# Side-chain changes in a minibinder against endoribonuclease L-PSP

The target is endoribonuclease L-PSP from Nitrobacteraceae, with this sequence: MSSQSAAAAGFSNAVEVRGPQRTLYIAGQVASFDDGRIPGNIEAQCHLIWDKIEKLLQDATMTLSDVVKTTVFLTSADDVDAFRRVRAQRLGDVKPASTLVVVSALVRPEFRVEIEAIASKAE

The starting design is a helical minibinder of 69 residues: QNSFAALAKYDFDDEDLADLLLRRMNIEMRNPEKRKEGREGFEKIAKKIKDPKLRRKLLEALAKWEAKQ

Predicted structure:
């Protein structure tokens, strides 16, 4: 996949970070609300996860523009387009390096998506 | 522009939308530059929630947030 094709799909083939950095490793986020409910709608699950990631970034004095890498786990290939649409809405021009895989299951059958991320910000 | 309006584009059930709006309020309104636009956007979407119990919950949450400012 060329760099132009990757950028159109919402990610970069590579992201280089140079010089002194603060690095935040964000554990895989899943789509449970604080009360344990899991929305059935894939777009709701994606938005919830991005909001959780954004909260973690905010607590570290970072923003979504600092995300340099994501790893995305879906449980169905049918959800790829919905995931990509929500990612485009949330990241805009931010293009992290990204891995997307379809796996047989996540830890709860109701979870349709999980996203882990790495953010980096110059000191 | 308005991150709350983006959520209203989907056909979410009211309970999921309300919880998403509340979570996003706690993120977006911490930024002073976003507070006015965020408040207006949140209120506009909350008033369109059909379930009156959820609508009241959202508007009460907004009032509590404004009182803390």
């Amino acid at each position: 996949m060329s760099s132009q094709s990757a950028a159109a799909a919402g990610f970069s083939n590579a992201v280089e970070v140079r010089g002194p950095q603060r690095t935040l490793y964000i554990a895989g986020q899943v789509a449970s609300f604080d009360d344990g409910r899991i929305p059935g709608n894939i777009e709701a699950q994606c938005h919830l996860i991005w909001d959780k990631i954004e909260k973690l970034l905010q607590d570290a004095t970072m923003t979504l523009s600092d995300v340099v890498k994501t790893t995305v786990f879906l449980t169905s290939a049918d959800d790829v387009d919905a995931f990509r649409r929500v990612r485009a809405q949330r990241l805009g021009d931010v293009k992290p390096a990204s891995t997307l895989v379809v796996v047989s299951a996540l830890v709860r059958p109701e979870f349709r998506v999980e996203i882990e991320a790495i953010a980096s910000k110059a000191e | 522009q308005n991150s709350f309006a983006a959520l209203a584009k989907y056909d979410f059930d009211d309970e999921d939308l309300a919880d998403l709006l509340l979570r996003r309020m706690n993120i977006e309104m911490r930024n002073p530059e976003k507070r006015k636009e965020g408040r207006e956007g949140f209120e506009k979407i909350a008033k369109k929630i059909k379930d009156p119990k959820l609508r009241r919950k959202l508007l009460e949450a907004l009032a509590k947030w404004e009182a803390k400012q």

The site combines a target loop carrying Phe33, Asp35, Arg37 and Pro39 with a helical surface running from Glu43 to Asp59, bordered by Gln89 and Arg90. The binder meets it with its first two helices and the adjoining loops. Every structure and outcome here expresses how a predictive model sees the interface, and none comes from an experiment. Each step modifies the best design so far, called the reference, and is compared with it.

## Step 1: D14E and K48E

Binder Asp14, in the second helix, and Lys48, in the third, both become glutamate. Neither has a steady contact with the target. The modelled interaction gets stronger, and this variant becomes the reference. The glutamates make no lasting contacts either, so the interface does not explain the gain, and neither change can be credited alone.

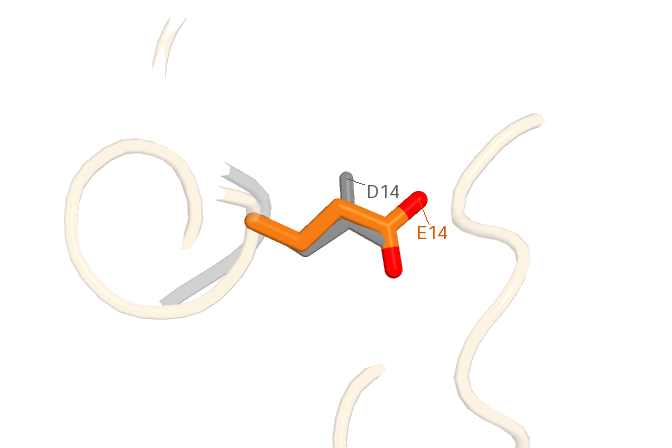
The D14E change, with the old side chain gray and the new one orange; target residues, blue in close-ups, are too distant to appear. Here and below, any dashes link polar atoms that lie close in one sampled model; the description keeps to bonds found in a majority of the models.

## Step 2: L7V and E15V

Valine replaces both binder Leu7, which rests against target His47, and binder Glu15, which forms a salt bridge with target Arg37. The pair is predicted to be strongly deleterious and is discarded. The binder can no longer be placed reliably. Lost charge, shorter reach and valine's modest helix propensity could all contribute.

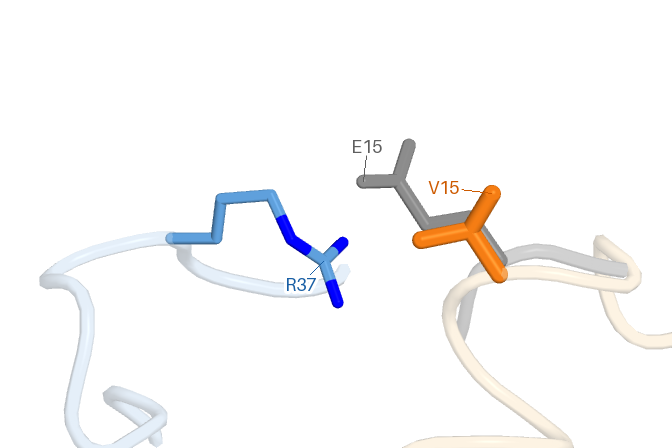
The E15V change beside target Arg37.

## Step 3: R24Q and R30M

Binder Arg24 becomes glutamine and Arg30 methionine. The former hydrogen-bonds to target His47 and pairs with Asp51, close to the like-charged Arg90, while the latter only grazes target Gln58. These changes are expected to hurt considerably, so the reference stands. Gln24 hydrogen-bonds to Asp51 but lacks the salt bridge and the His47 bond, and Met30 remains marginal. Binder Tyr10 also loses its bond to His47, suggesting a disrupted polar network.

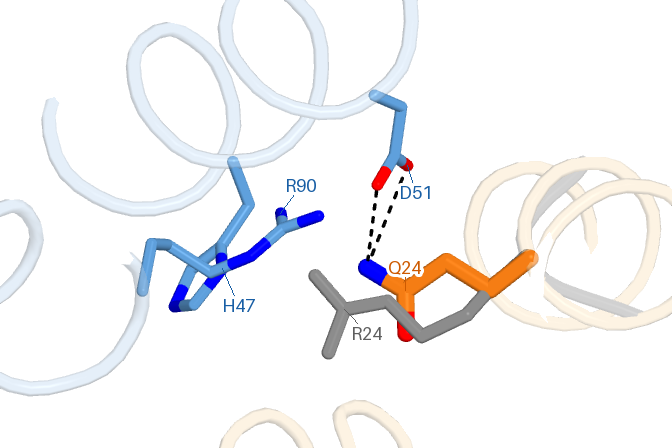
The R24Q change with target His47, Asp51 and Arg90.

## Step 4: Y10W and D16E

Binder Tyr10, changed to tryptophan, lies against target Glu43 and His47 and hydrogen-bonds to His47 and Gln89. Binder Asp16, lengthened to glutamate, touches target Phe33 and Pro39 and pairs with Arg37. The modelled interaction gets much weaker, and neither change is kept. No dependable binding geometry emerges, perhaps because these positions need a particular size as well as aromatic or acidic character.

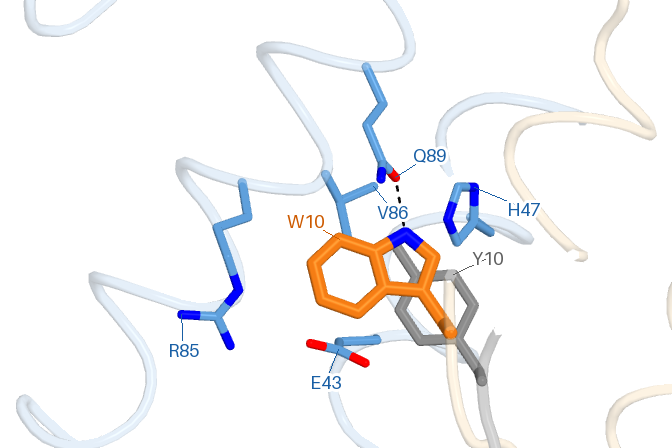
The Y10W change among target Glu43, His47, Arg85, Val86 and Gln89.

## Step 5: L20M and I27F

Methionine replaces binder Leu20, which fills a hydrophobic patch of target Phe33, Ala44 and Leu48. Phenylalanine replaces binder Ile27, which lies along target Asp51, Glu54 and Lys55 and makes a backbone hydrogen bond to Gln58. Predicted to be highly deleterious, the variant is set aside. Its placement is uncertain, but since both replacements are hydrophobic, a mismatch of shape is plausible.

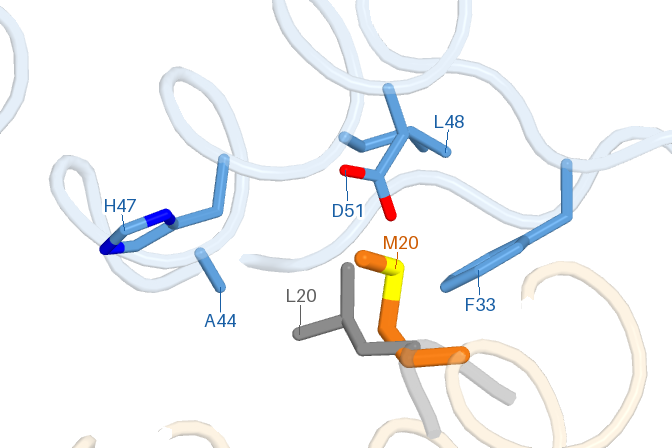
The L20M change facing target Phe33, Ala44, His47, Leu48 and Asp51.

## Step 6: K9E

Binder Lys9, a first-helix residue with no steady target partner, becomes glutamate. The charge reversal is predicted to be about neutral, and the reference keeps lysine. Glu9 does gain a hydrogen bond to target Gln89, but a peripheral bond may offer little over the bonds to water that it replaces.

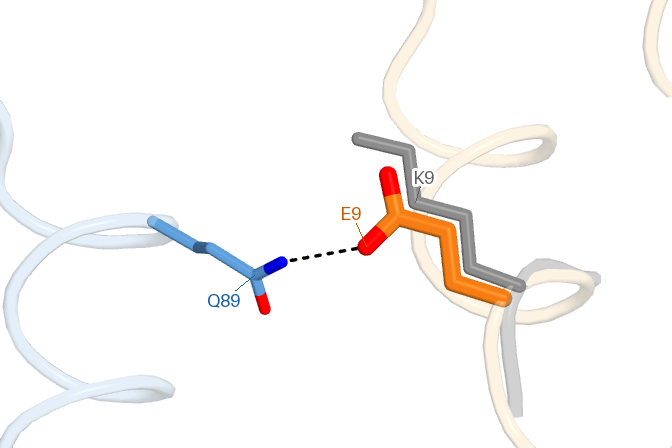
The K9E change next to target Gln89.

## Step 7: I27T

Threonine takes the place of binder Ile27, which spans target Asp51, Glu54 and Lys55 and has the backbone bond to Gln58. This change alone makes the modelled interaction much weaker and is dropped. Thr27 retains only the Lys55 contact. Elsewhere, despite some new contacts, binder Glu15 and Arg23 lose their salt bridges to target Arg37 and Asp34, respectively. Isoleucine's nonpolar bulk probably helps seat the helix by covering the hydrocarbon portions of charged side chains.

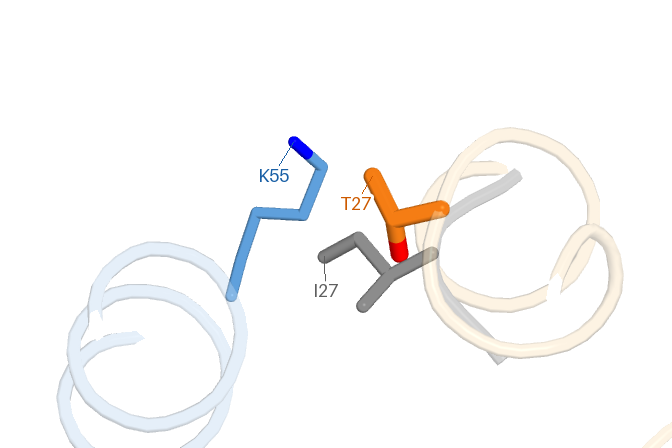
The I27T change near target Lys55, with the old binder superimposed on the new pose.

## Step 8: R23S and R24Y

Binder Arg23, which pairs with target Asp34 and touches Leu48, Asp51 and Lys52, becomes serine. Binder Arg24, the partner of target His47 and Asp51, becomes tyrosine. Together they are expected to hurt badly and are not retained. The prediction settles on no clear arrangement. Tyrosine cannot reproduce the Asp51 salt bridge, although this step does not separate the two changes.

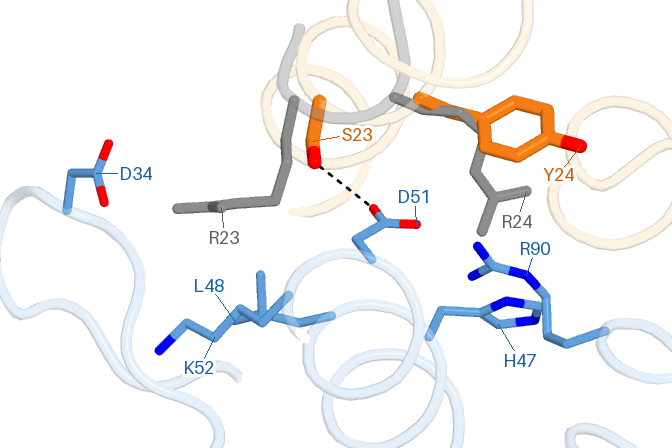
The R24Y and R23S changes with target Asp34, His47, Leu48, Asp51, Lys52 and Arg90.

## Step 9: R24Y and R30K

Tyrosine again replaces binder Arg24 opposite target His47 and Asp51, while lysine replaces binder Arg30, which brushes target Gln58. The modelled interaction gets far weaker, leaving the reference unchanged. No trustworthy pose is available. Because R30K preserves charge at a lightly engaged position, the loss of Arg24 is the likelier cause.

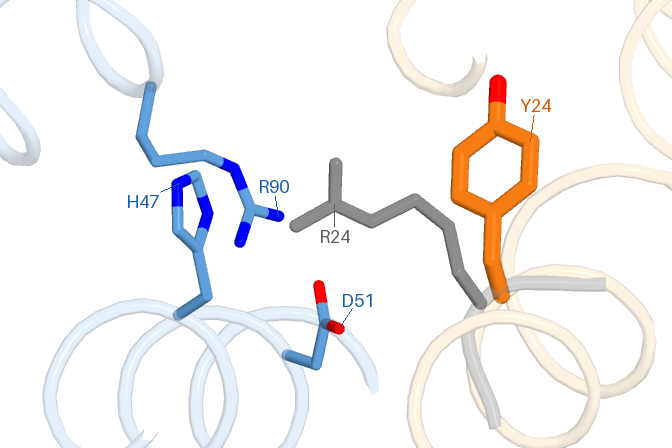
The R24Y change with target His47, Asp51 and Arg90, the variant overlaid on the earlier design's pose.

## Step 10: L7Y

Binder Leu7, which leans on target His47, becomes tyrosine. The change is predicted to be deleterious and is not adopted. Tyr7 keeps that contact and adds a hydrogen bond to target Asp51, while binder Arg24 gains a salt bridge to target Glu54. However, binder Tyr10 and Arg24 both lose their hydrogen bonds to His47, which may matter more than the additions.

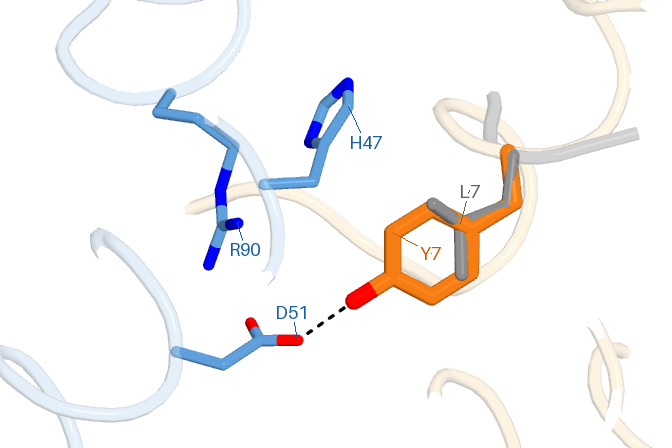
The L7Y change beside target His47, Asp51 and Arg90.

## Step 11: L7I

The same binder leucine, against target His47, is exchanged for its isomer isoleucine. This is expected to hurt greatly, so leucine stays. Ile7 still touches His47, but binder Tyr10 and Arg24 again lose their bonds to it, and Arg24 again pairs with target Glu54. Leucine's shape seems to support the His47 network in a way that neither a ring nor a branch near the backbone does. The contacts do not clearly explain why isoleucine costs more than tyrosine.

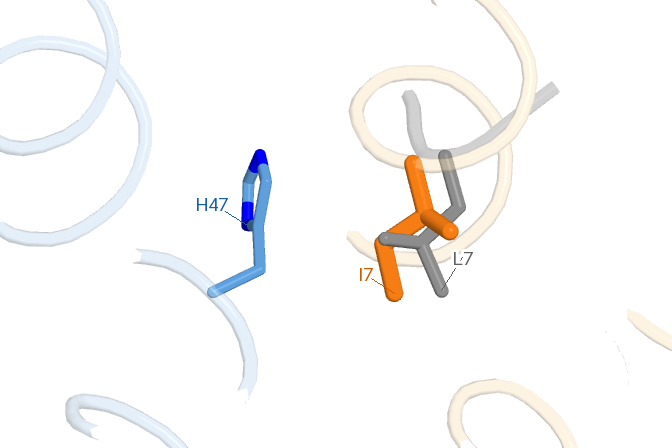
The L7I change against target His47.

## Step 12: D16S and L20F

Serine replaces binder Asp16, a partner of target Arg37, and phenylalanine replaces binder Leu20 over target Phe33, Ala44 and Leu48. A much weaker modelled interaction results, and the variant is discarded. Its position on the target is unresolved. Removing a salt bridge and crowding the hydrophobic patch are both possible causes.

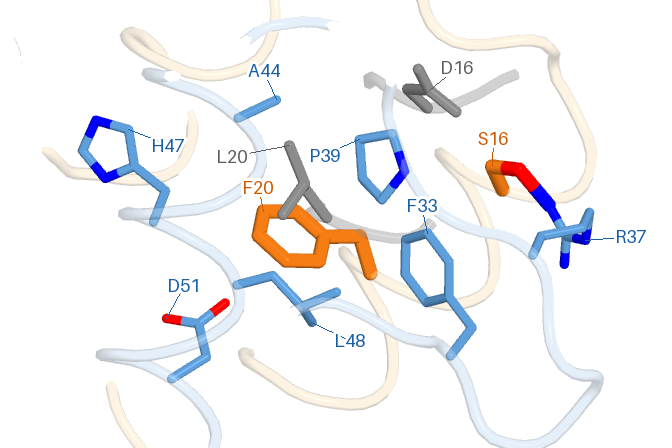
The L20F and D16S changes with target Phe33, Arg37, Pro39, Ala44, His47, Leu48 and Asp51.

## Step 13: E15D and L20V

Two binder side chains are shortened: Glu15, paired with target Arg37, to aspartate, and Leu20, on the hydrophobic patch, to valine. The combination is predicted to be severely deleterious, and the reference holds. Without a reliable complex the reason is uncertain, but either residue may now fall short of its partners.

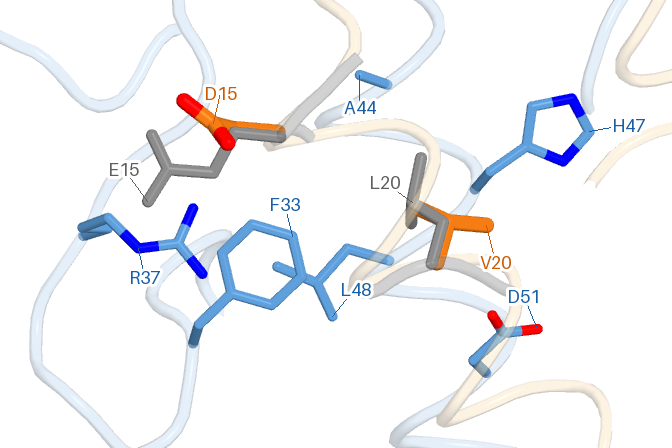
The L20V and E15D changes with target Phe33, Arg37, Ala44, His47, Leu48 and Asp51.

## Step 14: E15Q and D19I

Binder Glu15 becomes glutamine and Asp19 isoleucine. Both acids pair with target Arg37, and Asp19 also touches target Phe33 near the like-charged Asp35. The changes are expected to hurt substantially and are not carried forward. Gln15 scarcely reaches Arg37, Ile19 keeps only Phe33, and binder Tyr10 parts from target His47. Losing both salt bridges probably outweighs any relief of repulsion from Asp35.

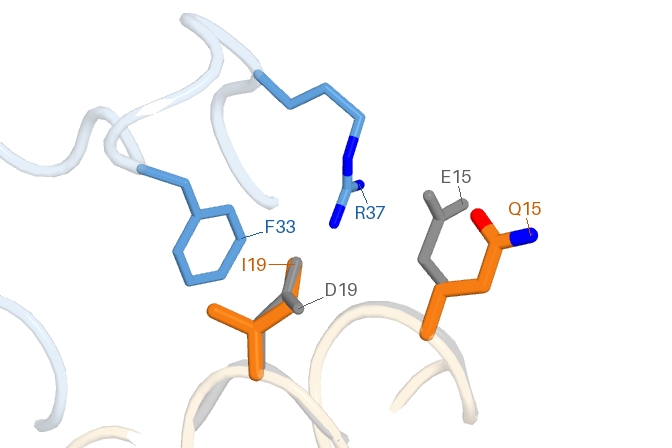
The D19I and E15Q changes near target Phe33 and Arg37.

## Step 15: R23A

Alanine replaces binder Arg23, which forms a salt bridge with target Asp34 and lies across Leu48, Asp51 and Lys52. The change is predicted to be beneficial and enters the reference. Ala23 only skims Leu48 and Asp51, but binder Arg24 now rests against target Asp51, and binder Ile27 against target Gln58. Removing a long, flexible side chain may let these neighbours settle closer. The result also points toward R24Y as the main liability in step 8, though serine is not tested alone.

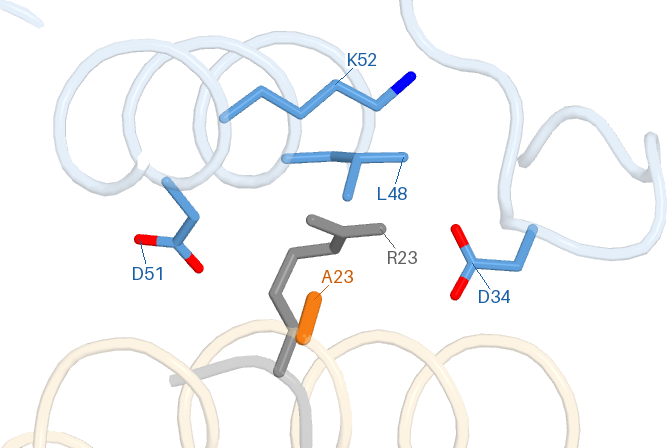
The R23A change with target Asp34, Leu48, Asp51 and Lys52.

## Step 16: N31D and G41A

Binder Asn31, in a loop, becomes aspartate, and Gly41, in the binder's third helix, becomes alanine. Neither engages the target consistently. The pair is expected to help, and both changes are kept. The new residues also lack steady contacts, so any explanation is indirect: alanine may stabilize the helix, or aspartate may influence the loop.

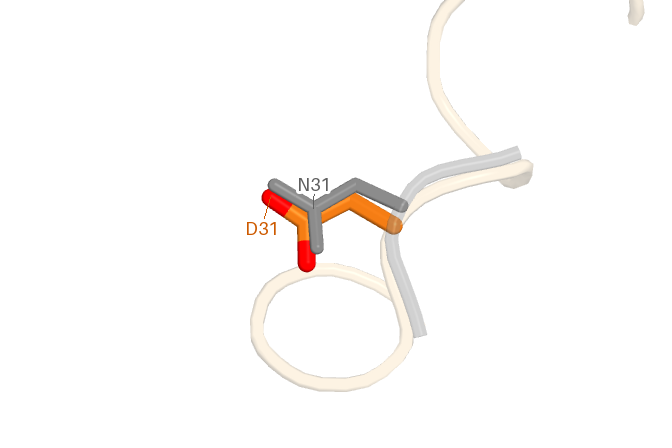
The N31D change, with no target residue near enough to draw.

## The resulting design and the target's preferences

The best design carries D14E, R23A, N31D, G41A and K48E, and its confidently modelled interaction is much stronger than that of the start. Its sequence is: QNSFAALAKYDFDEEDLADLLLARMNIEMRDPEKRKEGREAFEKIAKEIKDPKLRRKLLEALAKWEAKQ

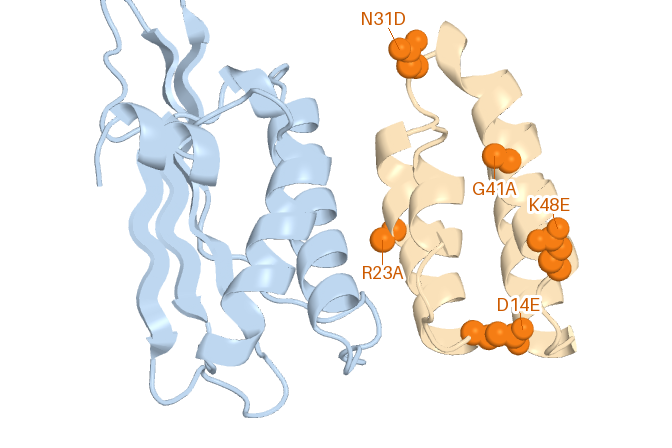
The whole final complex, with the target pale blue, the binder pale orange and side chains that differ from the start as orange spheres.

The predictions favor a binder that surrounds target His47 with Leu7, Tyr10 and Arg24, the last also pairing with target Asp51. They favor acids at binder positions 15, 16 and 19 around target Arg37, leucine at 20 on the hydrophobic patch, and isoleucine at 27 along the target helix. Of these, only positions 7 and 27 are tested singly. In the final model, binder Phe12, which is never varied, contacts target Asn41, Glu43 and Ala44, and binder Arg30 bonds to target Gln58 and Asp59.

The predictions disfavor reshaping the contacting leucines, making position 27 small and polar, or neutralizing Arg24 or the acids facing Arg37. They prefer alanine to arginine at binder position 23, even at the cost of a salt bridge, and the other predicted gains come from positions outside the contact surface.